Researcher: The target is a putative pterin-4-alpha-carbinolamine dehydratase from Phycisphaerae: MANKLSSDEINTKMSRIPHWSRSGDLIERTFVFPDFIASMRFVNQISIEAERTQHHPDILVKYNKVTLGYSTHDAGGLTFKDFDGAIAADAACGI

The starting nanobody, numbered sequentially, is: QVQLQESGGGLVQAGGSLRLSCAASGITYDNYFMAWYRQTPGKQRERIAIIFSNGNTNYVDSVKGRFTISRDDAKNTMYLQMNSLIPEDTAVYYCNLYLFGKEGSEEFWGRGTQVTVSS

This is the structural model for those sequences.
Amino acid sequence: MANKLSSDEINTKMSRIPHWSRSGDLIERTFVFPDFIASMRFVNQISIEAERTQHHPDILVKYNKVTLGYSTHDAGGLTFKDFDGAIAADAACGI
Amino acid sequence: QVQLQESGGGLVQAGGSLRLSCAASGITYDNYFMAWYRQTPGKQRERIAIIFSNGNTNYVDSVKGRFTISRDDAKNTMYLQMNSLIPEDTAVYYCNLYLFGKEGSEEFWGRGTQVTVSS
Repeated sequence: MANKLSSDEINTKMSRIPHWSRSGDLIERTFVFPDFIASMRFVNQISIEAERTQHHPDILVKYNKVTLGYSTHDAGGLTFKDFDGAIAADAACGI
Repeated sequence: QVQLQESGGGLVQAGGSLRLSCAASGITYDNYFMAWYRQTPGKQRERIAIIFSNGNTNYVDSVKGRFTISRDDAKNTMYLQMNSLIPEDTAVYYCNLYLFGKEGSEEFWGRGTQVTVSS
């Protein structure tokens, strides 16, 4: 299981994902797509990556908007897996 | 250890085409994505195209319809086909690989290849 990151490590990793916000032990981003089909294609890509890493986000779909939230409750804080998830999500949406 | 080597850069006239290649070695499993970035002097390096191991791709708007990222799995080589080039495409192009390891992830970069588009 991944270890909890230090505050300095989190700050460094947040700089790699400038469109994500942090609230305590959660990082979150809302993605906007042209239509519902595009948002579901994004969700499908995220599901593939989550299964490969065995680290799953909270996924909220509202039509053409998808909000992803990553956290690692078993570690008591954010881990590298949360930031890997965010990096994969940013890659999947294009930019 | 993963190593990336770009090739295919050079000088081309506006409206022309180039194909960039990125040969990857040392990849031991398929949990990664690859990308092309570009950088002009004084500006931040920007990611312009991405390919996932399942073949899904994404592009920035400025290159959509003109650039195509692809992979040849047999050769462990990624390509960027660049058509309808314009002077604004002039930059150093970098190959990037993000590897999702079970105990930590690693990011790898090539040395870059110059693309110059003349008017």

Modeller: All structures and outcomes here are computed predictions, with no experimental confirmation.

Researcher: What do Y98->H and S105->R in the binder's CDR3 do?

Modeller: Predicted affinity falls sharply. In the template, our best design so far, both residues hydrogen-bond to target D84, and Y98 also rests against target I87. The mutant has no reliable pose, so its contacts are unknown, but a shorter ring and a much longer side chain may disrupt that arrangement.

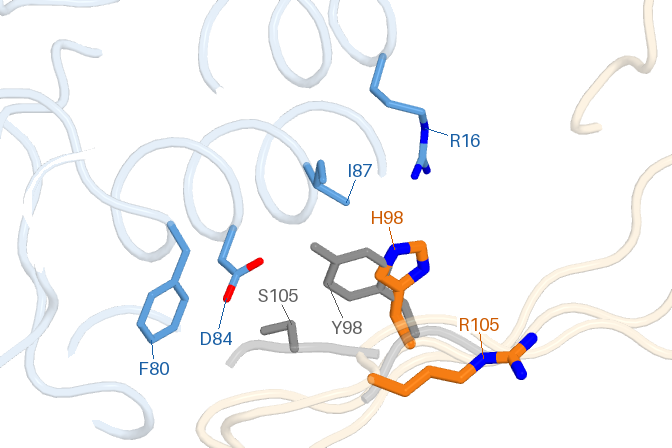
Y98->H and S105->R are overlaid on the template's pose near target D84 and I87, with old side chains gray, new ones orange and target residues blue. Only one of the repeated predictions is pictured each time, with dashes for its possible hydrogen bonds; the text counts only contacts that most of the models share.

Researcher: What about I50->R with F52->L in CDR2?

Modeller: That mutant is far inferior by the score and cannot be placed confidently. Binder I50 and F52 normally cover target A91, with F52 also reaching Q45, E49 and A92. Alanines offer a charge no partner, and leucine covers less surface, so either replacement could be costly.

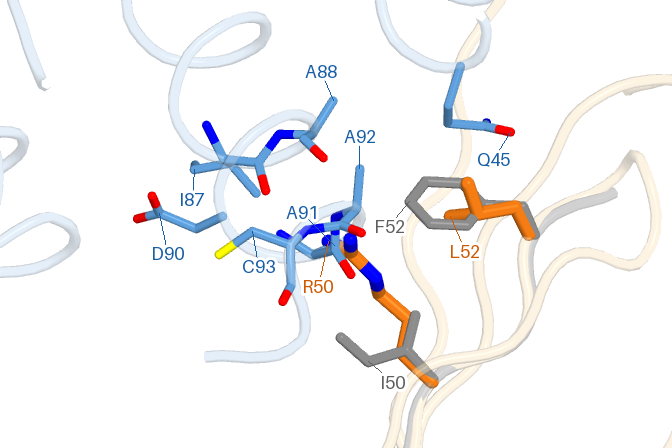
I50->R and F52->L are overlaid on the template's pose near target Q45, A91 and A92.

Researcher: And F33->I in CDR1, together with N56->G and N58->Q in CDR2?

Modeller: They are predicted to destabilize the complex greatly. Binder F33 lies against target I87 and A91, N56 hydrogen-bonds to target Q45, and N58 to the backbone of target A91 and A92. With all of these altered and the pose uncertain, the cause cannot be singled out.

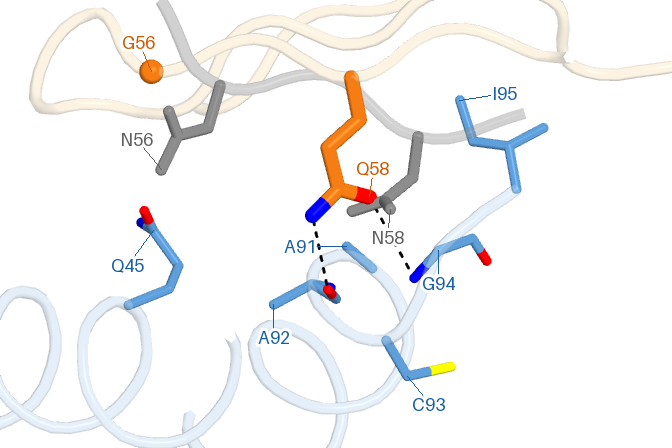
N56->G and N58->Q are shown with target Q45, A91 and A92.

Researcher: How does N56->I with S105->I fare?

Modeller: It underperforms in silico, and its placement is unreliable. Isoleucine's side chain cannot make the hydrogen bond from N56 to target Q45 or from S105 to target D84, though either loss might matter more.

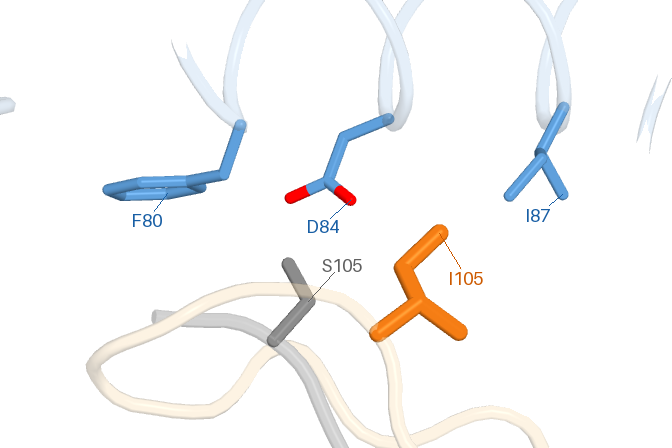
S105->I is shown with target F80, D84 and I87.

Researcher: Suppose CDR1 takes D30->Y and N31->Y.

Modeller: Predicted affinity is lower. In the template, the backbone of D30 hydrogen-bonds to target R52, while N31 only grazes target E49, R52 and T53. Bulky rings may fit this polar edge poorly, but there is no dependable pose to check.

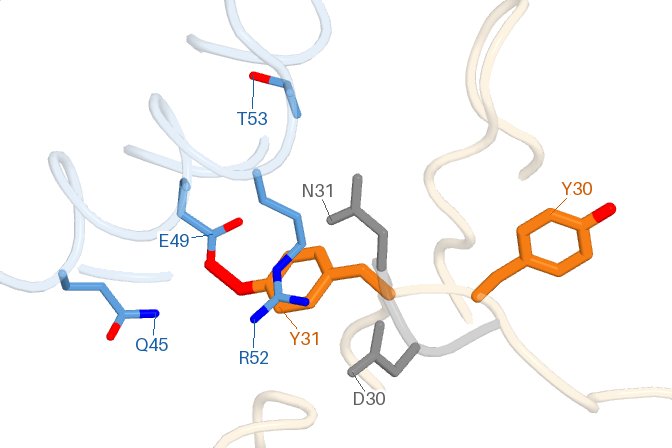
D30->Y and N31->Y are shown with target E49, R52 and T53.

Researcher: What happens with N58->K and, in CDR3, F100->K?

Modeller: Predicted affinity falls steeply, and the pose is unresolved. Binder N58 fits against the target's backbone around A91 and A92 and touches G94, while F100 lies across target D84 and A88. Flexible, charged lysine probably mimics neither the short amide nor the flat ring.

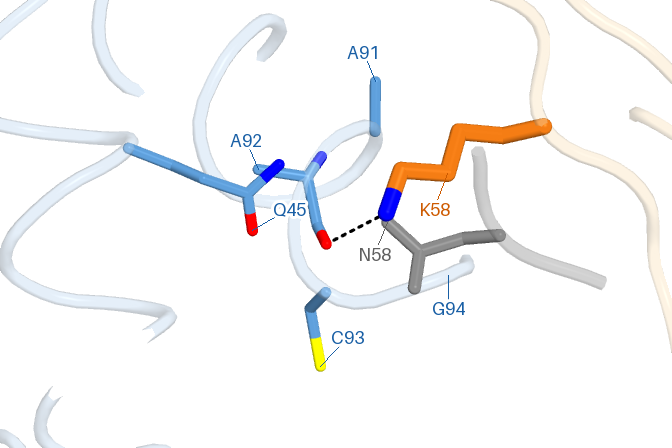
N58->K is shown with target A91, A92 and G94.

Researcher: And D30->L with E107->T in CDR3?

Modeller: The mutant underperforms badly in silico, with no trustworthy pose. Threonine cannot keep the salt bridge from E107 to target R16. D30 bonds to target R52 through its backbone, which leucine retains, although losing a negative charge near that arginine may also hurt.

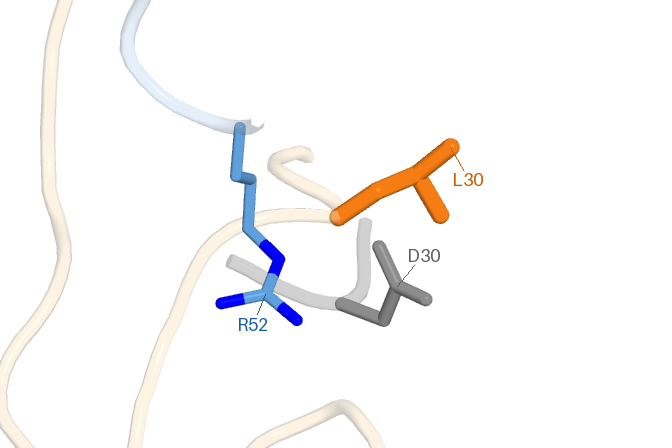
D30->L is shown with target R52.

Researcher: What about N56->L and T57->I in CDR2?

Modeller: This mutant is superior by the score and becomes the template. L56 trades the hydrogen bond to target Q45 for packing against Q45 and A92, while position 57 makes no stable contact either way. Binder framework residue R47 gains a hydrogen bond to the backbone of target D90, although F52 loses target Q45 and N58 its bond to target A91. Nonpolar coverage plausibly helps, but T57->I may contribute. The earlier isoleucine at 56 differs in shape and came with another replacement.

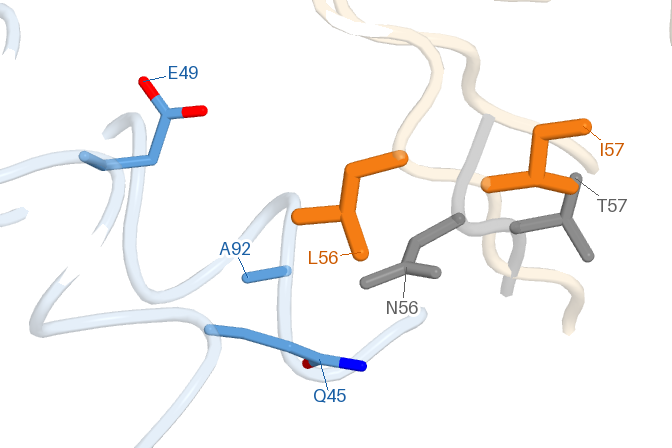
N56->L and T57->I are shown with target Q45, E49 and A92.

Researcher: From there, what do F52->Y and F100->V do?

Modeller: They are predicted to destabilize the complex severely, leaving the pose in doubt. Tyrosine adds a hydroxyl where F52 meets target E49, A91 and A92, and valine may be too short to reach target D84 and A88 as F100 does.

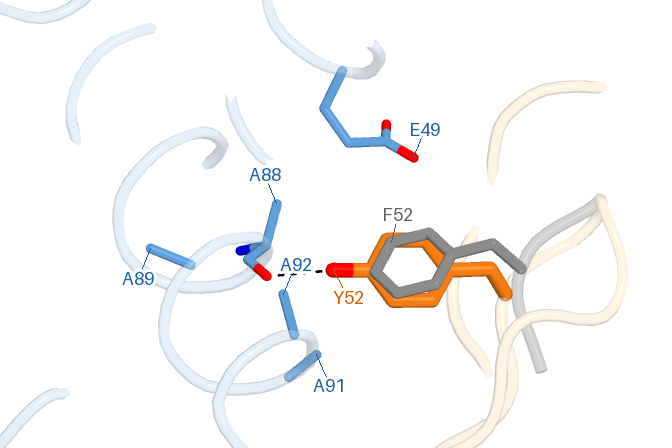
F52->Y is shown with target E49, A91 and A92.

Researcher: How about N58->E with E107->D?

Modeller: Predicted affinity is much lower, and no pose is convincing. Glutamate cannot donate a hydrogen bond to the backbone of target A92 as N58 can. Aspartate keeps the charge at 107 but might fall short of target R16.

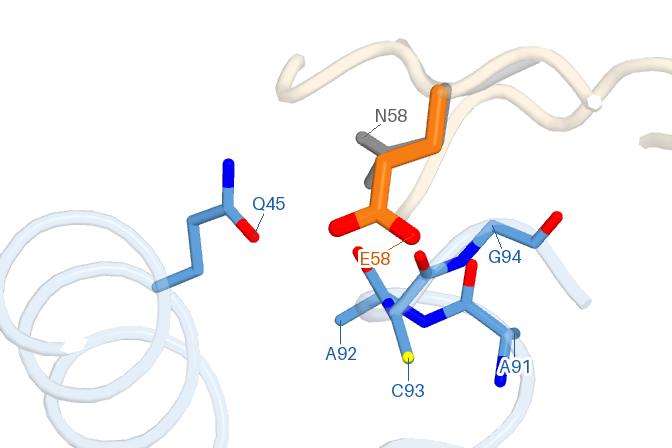
N58->E is overlaid on the template's pose near target A92 and G94.

Researcher: What comes of Y98->R and K102->D in CDR3?

Modeller: Predicted affinity rises, and both replacements enter the template. R98 still rests against target I87 but loses the tyrosine's hydrogen bond to target D84, while the backbone of binder S105 gains one to D84. Position 102 only brushes target F80, before and after. The salt bridge from E107 to target R16 disappears, so it seems dispensable here. These contacts do not clearly explain the gain.

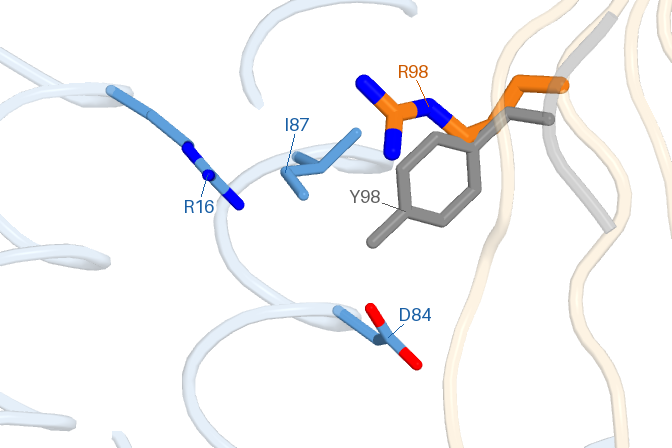
Y98->R is shown with target R16, D84 and I87.

Researcher: And I57->S with N58->W?

Modeller: By the score, that mutant is far inferior. W58 lies against target C93 and G94 but lacks the asparagine's hydrogen bond to the backbone of target A92. Position 57 has no stable contact in either form, which points to the lost bond, though serine could also alter the loop.

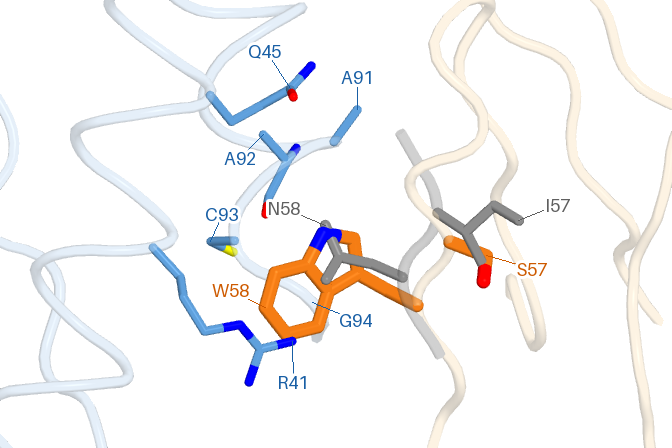
I57->S and N58->W are shown with target A92, C93 and G94.

Researcher: What if F52->Y comes with G104->S in CDR3?

Modeller: Predicted affinity drops a long way, and the placement is uncertain. Binder G104 only skims target F80 and D84, though serine could restrict the loop. Both mutants carrying Y52 fare very poorly, suggesting that a hydroxyl is unwelcome near target A91 and A92, but neither isolates it.

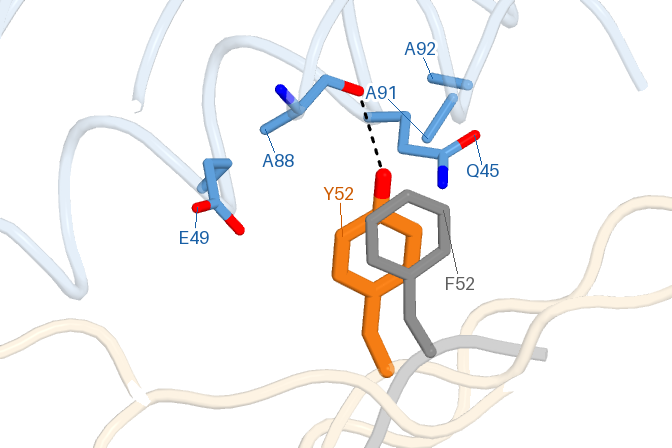
F52->Y is shown with target E49, A91 and A92.

Researcher: What about F52->L with R98->Q?

Modeller: The mutant underperforms the template in silico. L52 keeps target A91 and A92 but no longer reaches E49, while Q98 still touches target I87. Binder F33 gains contact with target A88 and N58 a bond to A91, but binder R47 loses A91 and F100 loses A88. Leucine probably spans this surface less well, though the lost charge at 98 may matter too.

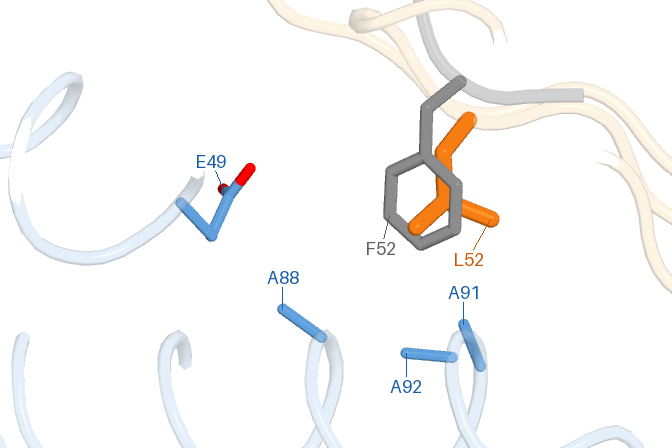
F52->L is shown with target E49, A91 and A92.

Researcher: How do N54->S in CDR2 and F100->L fare?

Modeller: Predicted affinity is lower. S54 forms a hydrogen bond to target E49, which N54 only grazes, but L100 loses target A88 while keeping D84 and I87. Among other shifts, binder N58 and R47 gain hydrogen bonds, while S105 loses its backbone bond to target D84. The smaller side chain at 100 is a plausible cause.

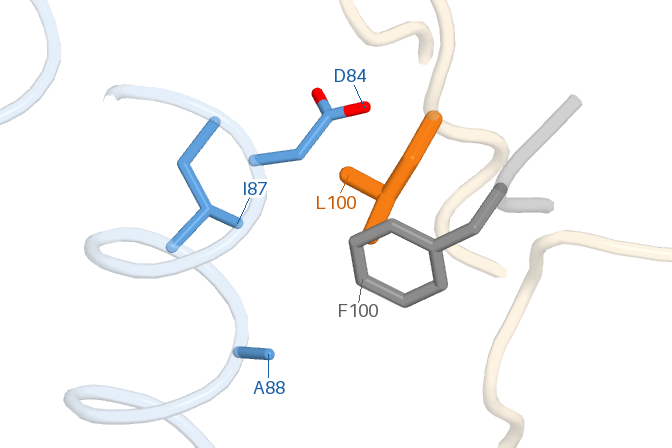
F100->L is shown with target D84, I87 and A88.

Researcher: And S53->V, N54->S and L56->F together in CDR2?

Modeller: They are predicted to stabilize the complex, and this mutant becomes the template. V53 gives up the serine's hydrogen bond to target R52, but S54 bonds to target Q45 and touches I48, and F56 spreads over target R41, Q45 and A92. Binder N31 gains a hydrogen bond to target E49, the backbone of I57 gains one to target R41, and F52 regains target Q45. Broader coverage of this helix probably helps, though no replacement earns sole credit, and N54->S also appears in the previous, poorer mutant.

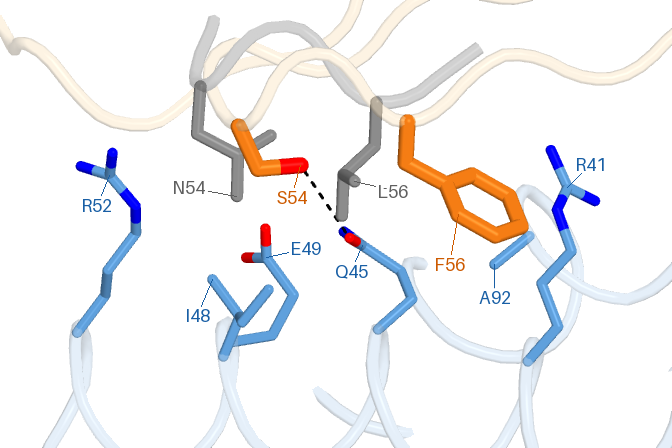
N54->S and L56->F are shown with target R41, Q45, I48 and A92.

Researcher: Which design is best overall?

Modeller: That last one, carrying S53->V, N54->S, N56->F, T57->I, Y98->R and K102->D relative to the start. Its predicted affinity is far higher than the starting design's, and its modelled interface is moderately confident.

Its sequence is: QVQLQESGGGLVQAGGSLRLSCAASGITYDNYFMAWYRQTPGKQRERIAIIFVSGFINYVDSVKGRFTISRDDAKNTMYLQMNSLIPEDTAVYYCNLRLFGDEGSEEFWGRGTQVTVSS

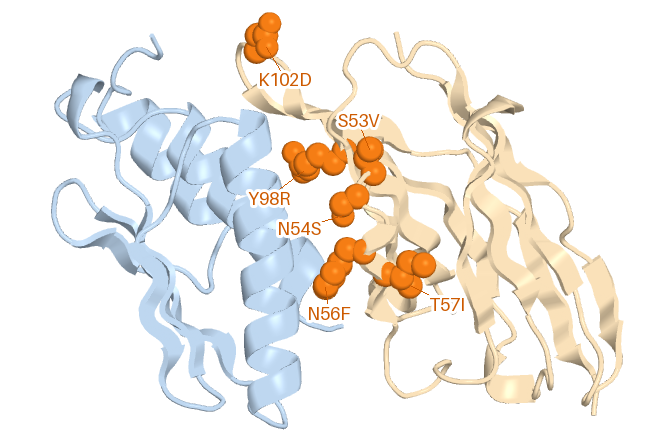
The final complex is shown with the target pale blue, the binder pale orange and side chains that differ from the start as orange spheres.

Researcher: So what does this target want from a binder?

Modeller: The predictions favor nonpolar coverage of two helices, edged with hydrogen bonds. Binder F33, I50 and F52 cover target A91, F52 and F56 bridge from A92 to Q45, and F100 lies over target D84, I87 and A88, with R98 also against I87. Phenylalanine is the preferred side chain at 52, 56 and 100.

Around that core, they favor short polar side chains: binder N31 at target E49, S54 at Q45, S105 at D84 and N58 at the backbone of A92. Framework R47 reaches the backbone of target D90.

They disfavor shrinking the rings at 52 or 100, tyrosine at 52, a charge at 50 or 100, and replacing N58 or S105 with anything larger. Every mutant combines replacements, so these preferences remain inferences.